The binder covers a mostly helical surface of a bacterial carboxymuconolactone decarboxylase-like domain-containing protein. Three stretches of this target meet there: a helix carrying charged and aromatic residues, a helix end with the loop that follows it, and a proline-containing helical segment near the C-terminus. The binder is an 82-residue minibinder. However plausible, the structures and binding effects described here are all computed, and none is measured.

Target sequence: MPRLEPKPLTDLAEYDEMFKQLEEFFGFLPNDYLTMGHKPAVMKAVVELTGAVLLAEGKTPMTLRLLVMYIASRAANCMYCTAHCAGLCLKYGLPMEKVQNIHDYKTHPSFSDAERAALNVASKANKIPNAVSDEDFEELRKHYGDEAIAEIVSQIAMMSFYNKWNDTVATNIEKPPFDMASSSLSWWSAGKHSVS

Starting binder sequence: GSAELDRLFAKVFAVNVKIAPNKKAPKAELEAHQRDIERAIKLLQDGVADPDVSDADKKRFRAQIAFLQYVLPHVETRIKRR

Structure prediction before any mutation:
Amino acid sequence: MPRLEPKPLTDLAEYDEMFKQLEEFFGFLPNDYLTMGHKPAVMKAVVELTGAVLLAEGKTPMTLRLLVMYIASRAANCMYCTAHCAGLCLKYGLPMEKVQNIHDYKTHPSFSDAERAALNVASKANKIPNAVSDEDFEELRKHYGDEAIAEIVSQIAMMSFYNKWNDTVATNIEKPPFDMASSSLSWWSAGKHSVS
Amino acid sequence: GSAELDRLFAKVFAVNVKIAPNKKAPKAELEAHQRDIERAIKLLQDGVADPDVSDADKKRFRAQIAFLQYVLPHVETRIKRR
């Protein structure tokens, strides 16, 4: 059971248009926003941040953004966020092989050197203490200018919020991402997250 | 056979890659994609139920089904909004 129950939609009716937009993007309304609904100012700010980081036009393609969010969630060991990011990666056309082998990004041939540089920073940023080095950043700069780097750091930082929230709350994982992750990712389990 | 189901999945996957980022996809195109997804799910489910299909192929088919079931509600919502 989640440690904070999702708020019923009837308690959040003033946000119906926002929820319709989220449902259009995801194909369902993610439970994490409803658990944040106990503090609607947080819920609204996180949705707005997600729009700015993931959806806004910029220098990084959607596929890179989703890979960065995916490895960051994997590195943080947030199984809720990992399942959601894997599903989005597939939805936006990343091959199943790439999604299944995210943990081997350094050597697996499906990843480019540019992708490896970004994923390395995202993975190391999730170490405690943060393990990103000047050398890691130098490698990143071989592939990306300042605006793209700011986007990558934003994707990492935003997912830290989601990872902390969902892992602390043990947010219920929705059936579509649960079925996809459990069927497709041999290393994934729902862990503490019940399915609903 | 299994190769035919894999080709069907690859076709549906490729169409999804084109449609997912296209905010202006026509309703008729979304409806055709929905029908293809539903057909692919049914045929893959038949493959999973088929005792002559290998365990390895059934595992792959279940992953393909899970992906299509992940995408289907997204397409349905977009159709409703058109």
């Amino acid at each position: 059971m989640p440690r904070l129950e999702p708020k019923p939609l009837t308690d959040l009716a003033e946000y119906d248009e926002m929820f319709k937009q989220l449902e259009e993007f995801f194909g369902f309304l993610p439970n994490d926003y409803l658990t944040m609904g106990h503090k609607p100012a947080v819920m609204k700010a996180v949705v707005e941040l997600t729009g700015a980081v993931l959806l806004a036009e910029g220098k990084t393609p959607m596929t890179l953004r989703l890979l960065v969010m995916y490895i960051a969630s994997r590195a943080a060991n947030c199984m809720y966020c990992t399942a959601h990011c894997a599903g989005l990666c597939l939805k936006y056309g990343l091959p199943m092989e790439k999604v299944q082998n995210i943990h081997d990004y350094k050597t697996h041939p499906s990843f480019s050197d540019a992708e490896r540089a970004a994923l390395n920073v995202a993975s190391k940023a999730n170490k405690i203490p943060n393990a990103v080095s000047d050398e890691d950043f130098e490698e990143l700069r071989k592939h990306y200018g300042d605006e793209a780097i700011a986007e990558i750091v934003s994707q990492i930082a935003m997912m830290s919020f989601y990872n902390k929230w969902n892992d602390t709350v043990a947010t219920n994982i929705e059936k579509p991402p649960f079925d996809m992750a459990s069927s497709s990712l041999s290393w994934w389990s729902a862990g503490k997250h019940s399915v609903s | 056979g299994s190769a035919e189901l894999d080709r069907l999945f690859a076709k549906v996957f490729a169409v999804n890659v084109k449609i997912a980022p296209n905010k202006k996809a026509p309703k008729a195109e979304l409806e055709a994609h929905q029908r293809d997804i539903e057909r692919a799910i049914k045929l893959l489910q038949d493959g999973v139920a088929d005792p002559d299909v290998s365990d390895a192929d059934k595992k792959r088919f279940r992953a393909q089904i899970a992906f299509l079931q992940y995408v289907l509600p997204h397409v349905e919502t977009r159709i409703k909004r058109r």

At the start, binder helix 3 lies across this surface, presenting A63, A66, F67, Y70, H74, T77 and R81. From helix 1, F13, N16 and V17 meet the target around K91 and G93. Each variant is made from the template, meaning the best design up to that point, initially the starting binder.

The binder bearing A66E and F67M is predicted to underperform the template by a wide margin. In the template, binder A66 rests against target D179 and M180, and binder F67 against target L90. The variant cannot be placed reliably on the target, so its contacts are unknown. A glutamate might be crowded here or repelled by D179, and methionine might cover L90 less well than a ring, but the two effects cannot be separated.

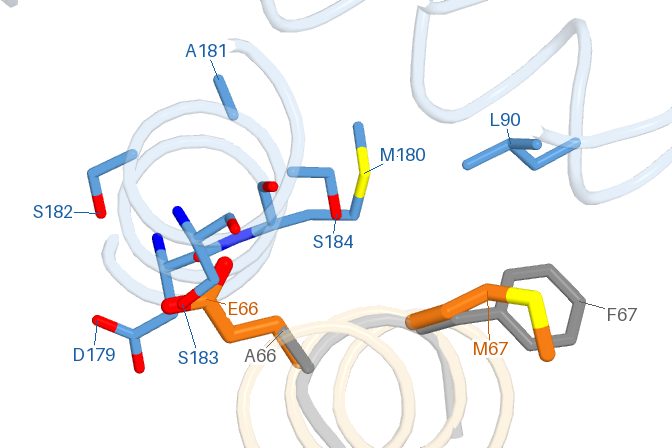
A66E and F67M, overlaid on the template's pose near target L90, D179 and M180, with old side chains gray, new ones orange and target residues blue. In every panel, a dashed line is a polar contact in that particular model; a bond that most other predictions lack is treated as absent in the text.

The H74I change seems to help predicted binding greatly. Binder H74 lies against target K91 and hydrogen-bonds to it and to the backbone of target E24. Isoleucine gives up those bonds, stays against K91 and adds target F26 and G27. In helix 1, binder A20 gains contact with K91, while binder N16 loses its bond to that residue's backbone. Nonpolar packing beside F26 is probably worth more than the histidine's hydrogen bonds. This variant becomes the template.

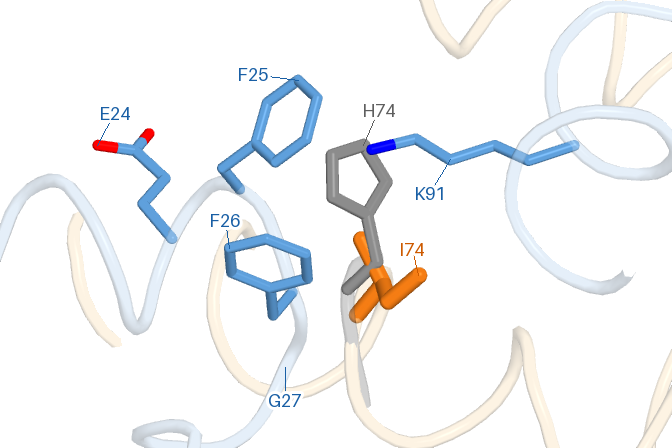
H74I beside target E24, F26, G27 and K91.

The variant with A63S and R81M is modelled as neither a stronger nor a weaker binder than the template. Binder S63 keeps the alanine's contact with target S184 and adds a hydrogen bond to the backbone of target S183. Binder M81 lies against target K20 and E24, but lacks the arginine's bond to the K20 backbone and its salt bridge with target E23. Gains and losses may cancel, or both may be minor. Neither change is kept.

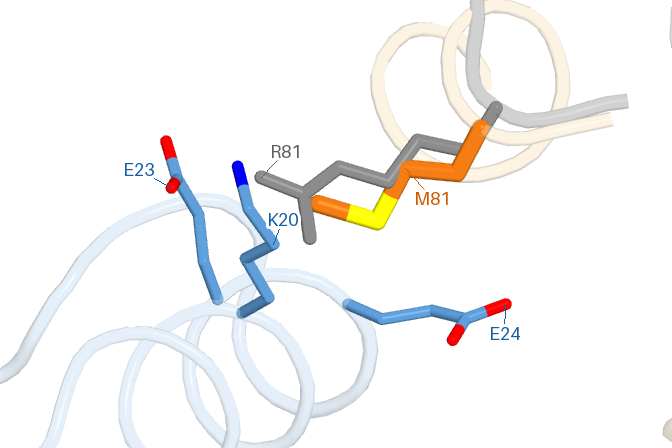
R81M beside target K20, E23 and E24.

The binder bearing A66G is predicted to outperform the template. Binder A66 presses on target M180, whereas glycine only grazes target M180 and S183. Nearby, the backbone of binder R62 gains a hydrogen bond to S183, and binder A63 reaches target M96. Binder N16 regains its bond to target K91, although binder V17 and F67 loosen from target G93 and K91, respectively. Removing the methyl group may let helix 3 settle more favorably, offsetting glycine's usual cost to a helix. The change is carried forward.

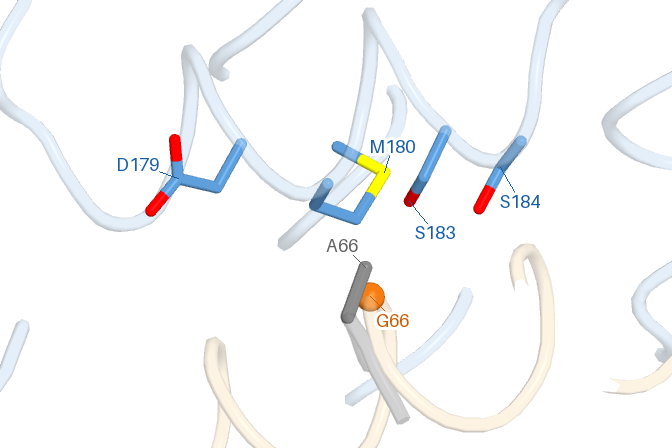
A66G facing target D179, M180, S183 and S184.

The Y70A change seems to hurt predicted binding severely. The ring of binder Y70 sits among target G87, P176, P177 and M180, bridging two stretches of the site. With alanine, no dependable bound arrangement emerges. The tyrosine is thus likely to be an anchor, filling a largely nonpolar space that a methyl group cannot, and it is retained.

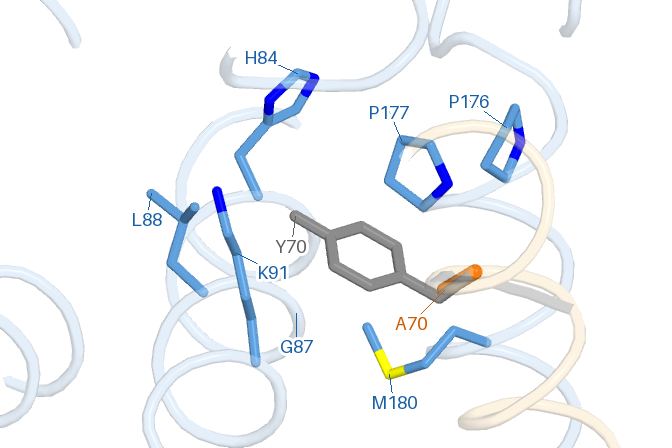
Y70A, overlaid on the template's pose among target G87, P176, P177 and M180.

Built from the same template, the I74D variant is computed to be the weaker binder. Binder I74 touches target F26 and K91, while aspartate touches only target G27. Binder R62 loses its bond to target S183 and binder P73 leaves G27, though binder V17 returns to target G93. The likely cost is trading nonpolar contact for a charge that finds no partner in this model. Isoleucine stays.

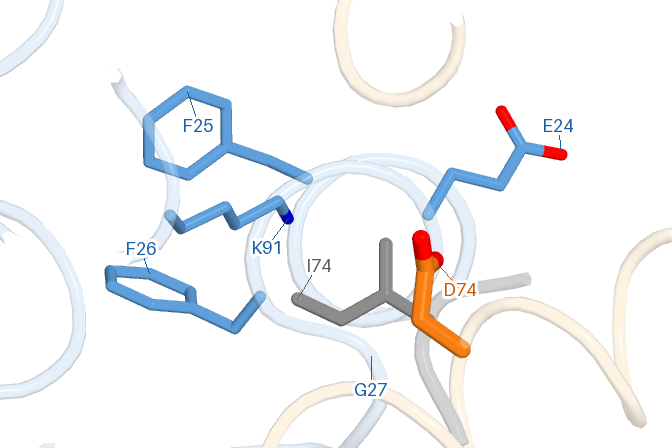
I74D beside target F26, G27 and K91.

The binder bearing K80R and R81Y is expected to outperform the template. Binder K80 has no lasting contact with the target, but R80 forms a salt bridge with target E23, taking over that role from binder R81. Tyrosine at 81 loses the bond to the target K20 backbone, yet lies along K20 and E24 and hydrogen-bonds to E23. The pair appears to preserve the charge pairing while covering more of the target helix, although neither change is tested alone. Both enter the template.

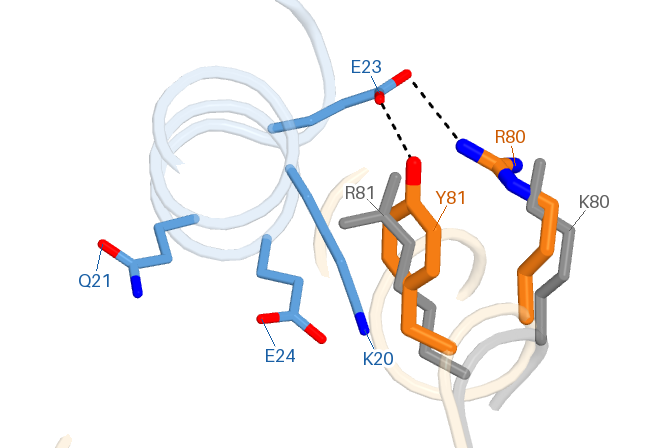
K80R and R81Y alongside target K20, E23 and E24.

On this template, the I74D change seems to do little to predicted binding. Aspartate gives up the isoleucine's packing with target F26 and K91 and keeps target G27, but here it forms a salt bridge with K91. Binder Y70 and V71 also gain contact with K91, and binder T77 leaves target E24 and bonds to the G27 backbone. The contacts of binder R62 with target S183 and of binder P73 with G27 are lost again. The new interactions plausibly offset the losses, and the template is unchanged.

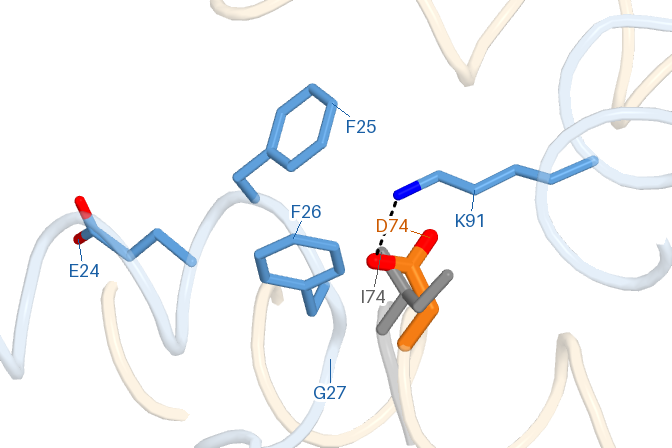
I74D with target E24, F26, G27 and K91.

The R62H variant is predicted to bind about as well as the template. With either residue, binder position 62 hydrogen-bonds to target S183 through its backbone, which probably explains why the side chain matters little. Arginine is kept.

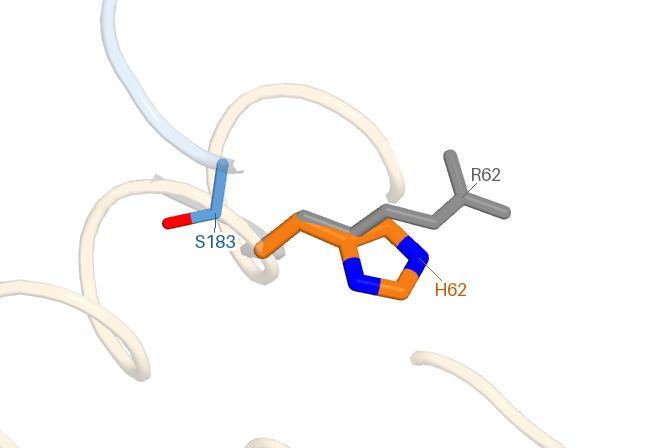
R62H next to target S183.

The binder bearing F13Q is predicted to underperform the template. Binder F13 lies on target G93, whereas glutamine makes no persistent contact. Glycine leaves the loop backbone exposed, a surface likely better suited to a flat ring than to a flexible polar side chain. Phenylalanine remains.

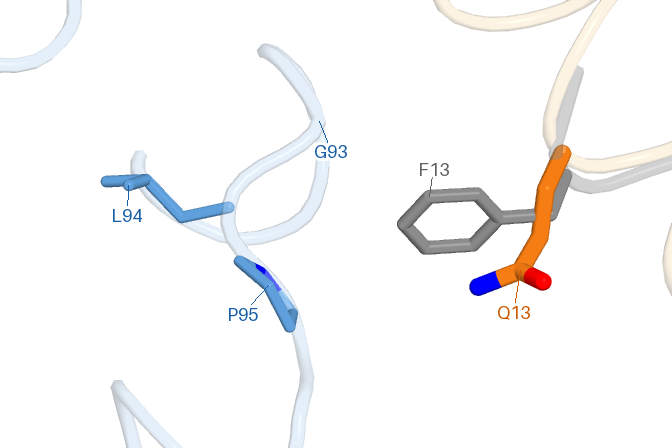
F13Q by the target loop of G93, L94 and P95.

The Y81V change seems to hurt modelled binding. Valine at binder position 81 still touches target K20 and E24, but cannot make the tyrosine's hydrogen bond to target E23. Losing that bond, together with the smaller side chain, may account for the decline. The earlier methionine also lacks such a bond and is tolerated, but it is longer, accompanies A63S and is compared with arginine. The template keeps Y81.

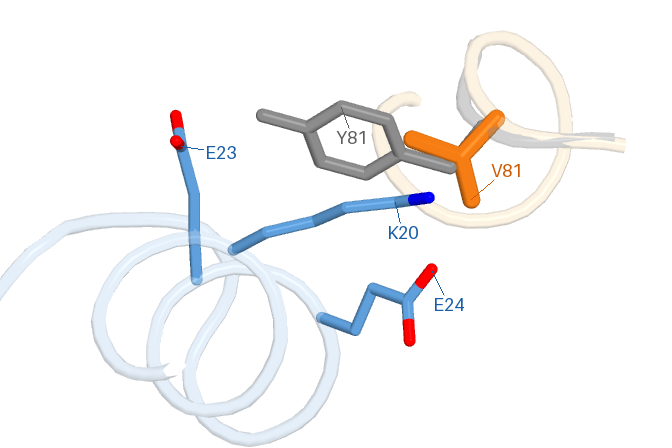
Y81V alongside target K20, E23 and E24.

Built from that template, the V17A variant is computed to be the stronger binder. Binder V17 only brushes target G93, and alanine is likewise in faint contact with target K91, Y92 and G93. A smaller residue may ease the approach of helix 1, but these contacts do not clearly explain the gain. V17A is adopted.

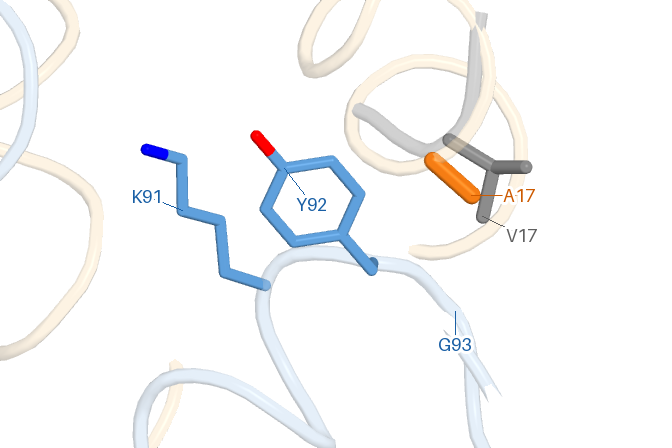
V17A opposite target K91, Y92 and G93.

The binder bearing A17H and G66F is predicted to fall far below the template. Binder A17 skims target K91 to G93, and binder G66 skims target M180 and S183. With both enlarged, the variant has no trustworthy placement. Crowding is a reasonable inference, since each position benefits from a smaller residue, but either change or both could be responsible. Neither is carried forward.

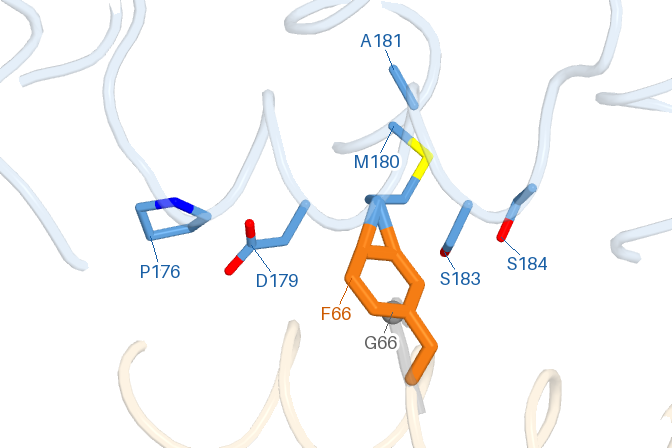
G66F, overlaid on the template's pose near target D179, M180 and S183.

With A17 now in the template, the I74D change seems to leave predicted binding about the same. Aspartate loses the isoleucine's contact with target F26, but stays against target G27 and K91 and forms a salt bridge with the lysine. Binder T77 gains contact with G27 and a bond to its backbone, and binder Y81 settles against target E23. Meanwhile, binder R62, Y70 and P73 lose their links to target S183, L88 and G27, respectively. Across these templates, aspartate matches isoleucine only where it pairs with K91, suggesting that the salt bridge compensates. I74 is retained.

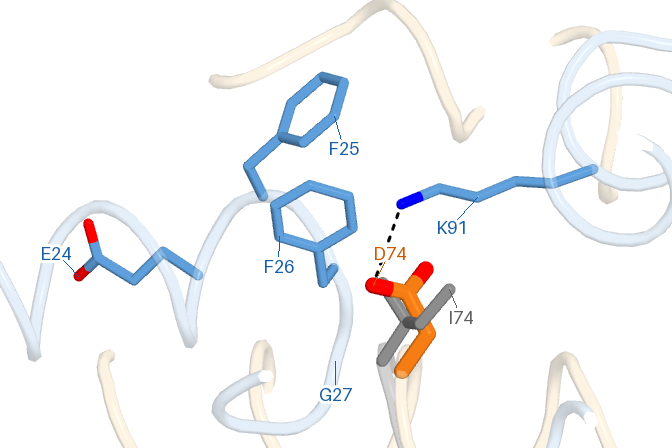
I74D near target F25, F26, G27 and K91.

The R62S variant is modelled as neither stronger nor weaker than the template. Serine preserves the hydrogen bond from the binder backbone to target S183, again suggesting that this side chain contributes little. Binder Y70 loses its bond to the target L88 backbone without evident cost. The change is not adopted.

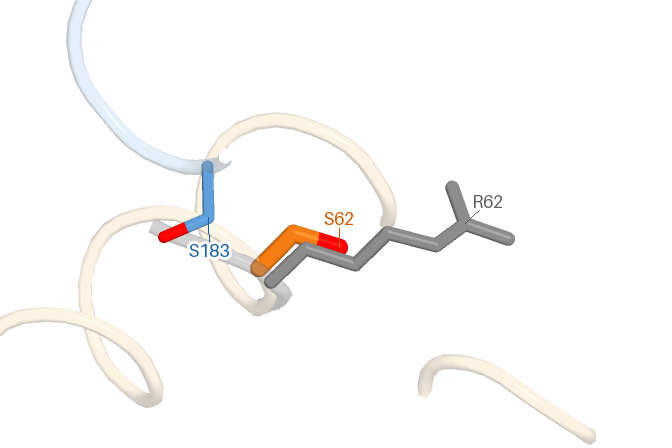
R62S next to target S183.

The best design overall is the V17A variant, which also carries A66G, H74I, K80R and R81Y. It is predicted to bind far better than the starting binder, and its interface is modelled with confidence.

Final binder sequence: GSAELDRLFAKVFAVNAKIAPNKKAPKAELEAHQRDIERAIKLLQDGVADPDVSDADKKRFRAQIGFLQYVLPIVETRIRYR

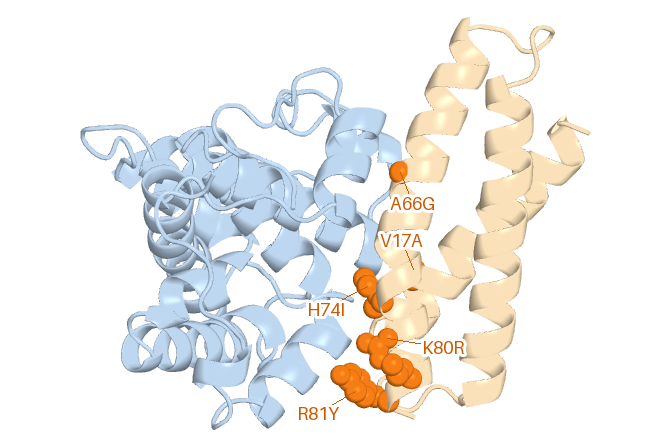
The whole final complex, with the target pale blue, the binder pale orange and side chains that differ from the start as orange spheres.

For this target, the predictions favor a binder helix anchored by a large aromatic residue, Y70, among target G87, P176, P177 and M180. Binder F67 covers the adjoining target L90, though it is never changed alone. At binder position 74, isoleucine against target F26, G27 and K91 is much preferred to histidine, and aspartate at best draws level. At the helix end, binder R80 and Y81 together suit target K20, E23 and E24 by supplying a positive charge, a broad ring and a hydrogen bond. On helix 1, the predictions favor an aromatic F13 over the target loop from G93 to P95.

Binder positions 17 and 66 do best when small, as alanine and glycine, while position 62 acts through its backbone and accepts varied side chains. The changes to avoid are removing the rings at binder positions 13, 70 and 81, leaving an unpaired charge at 74 and, on the less certain evidence of paired changes, adding bulk at 17 or 66 or a negative charge near target D179.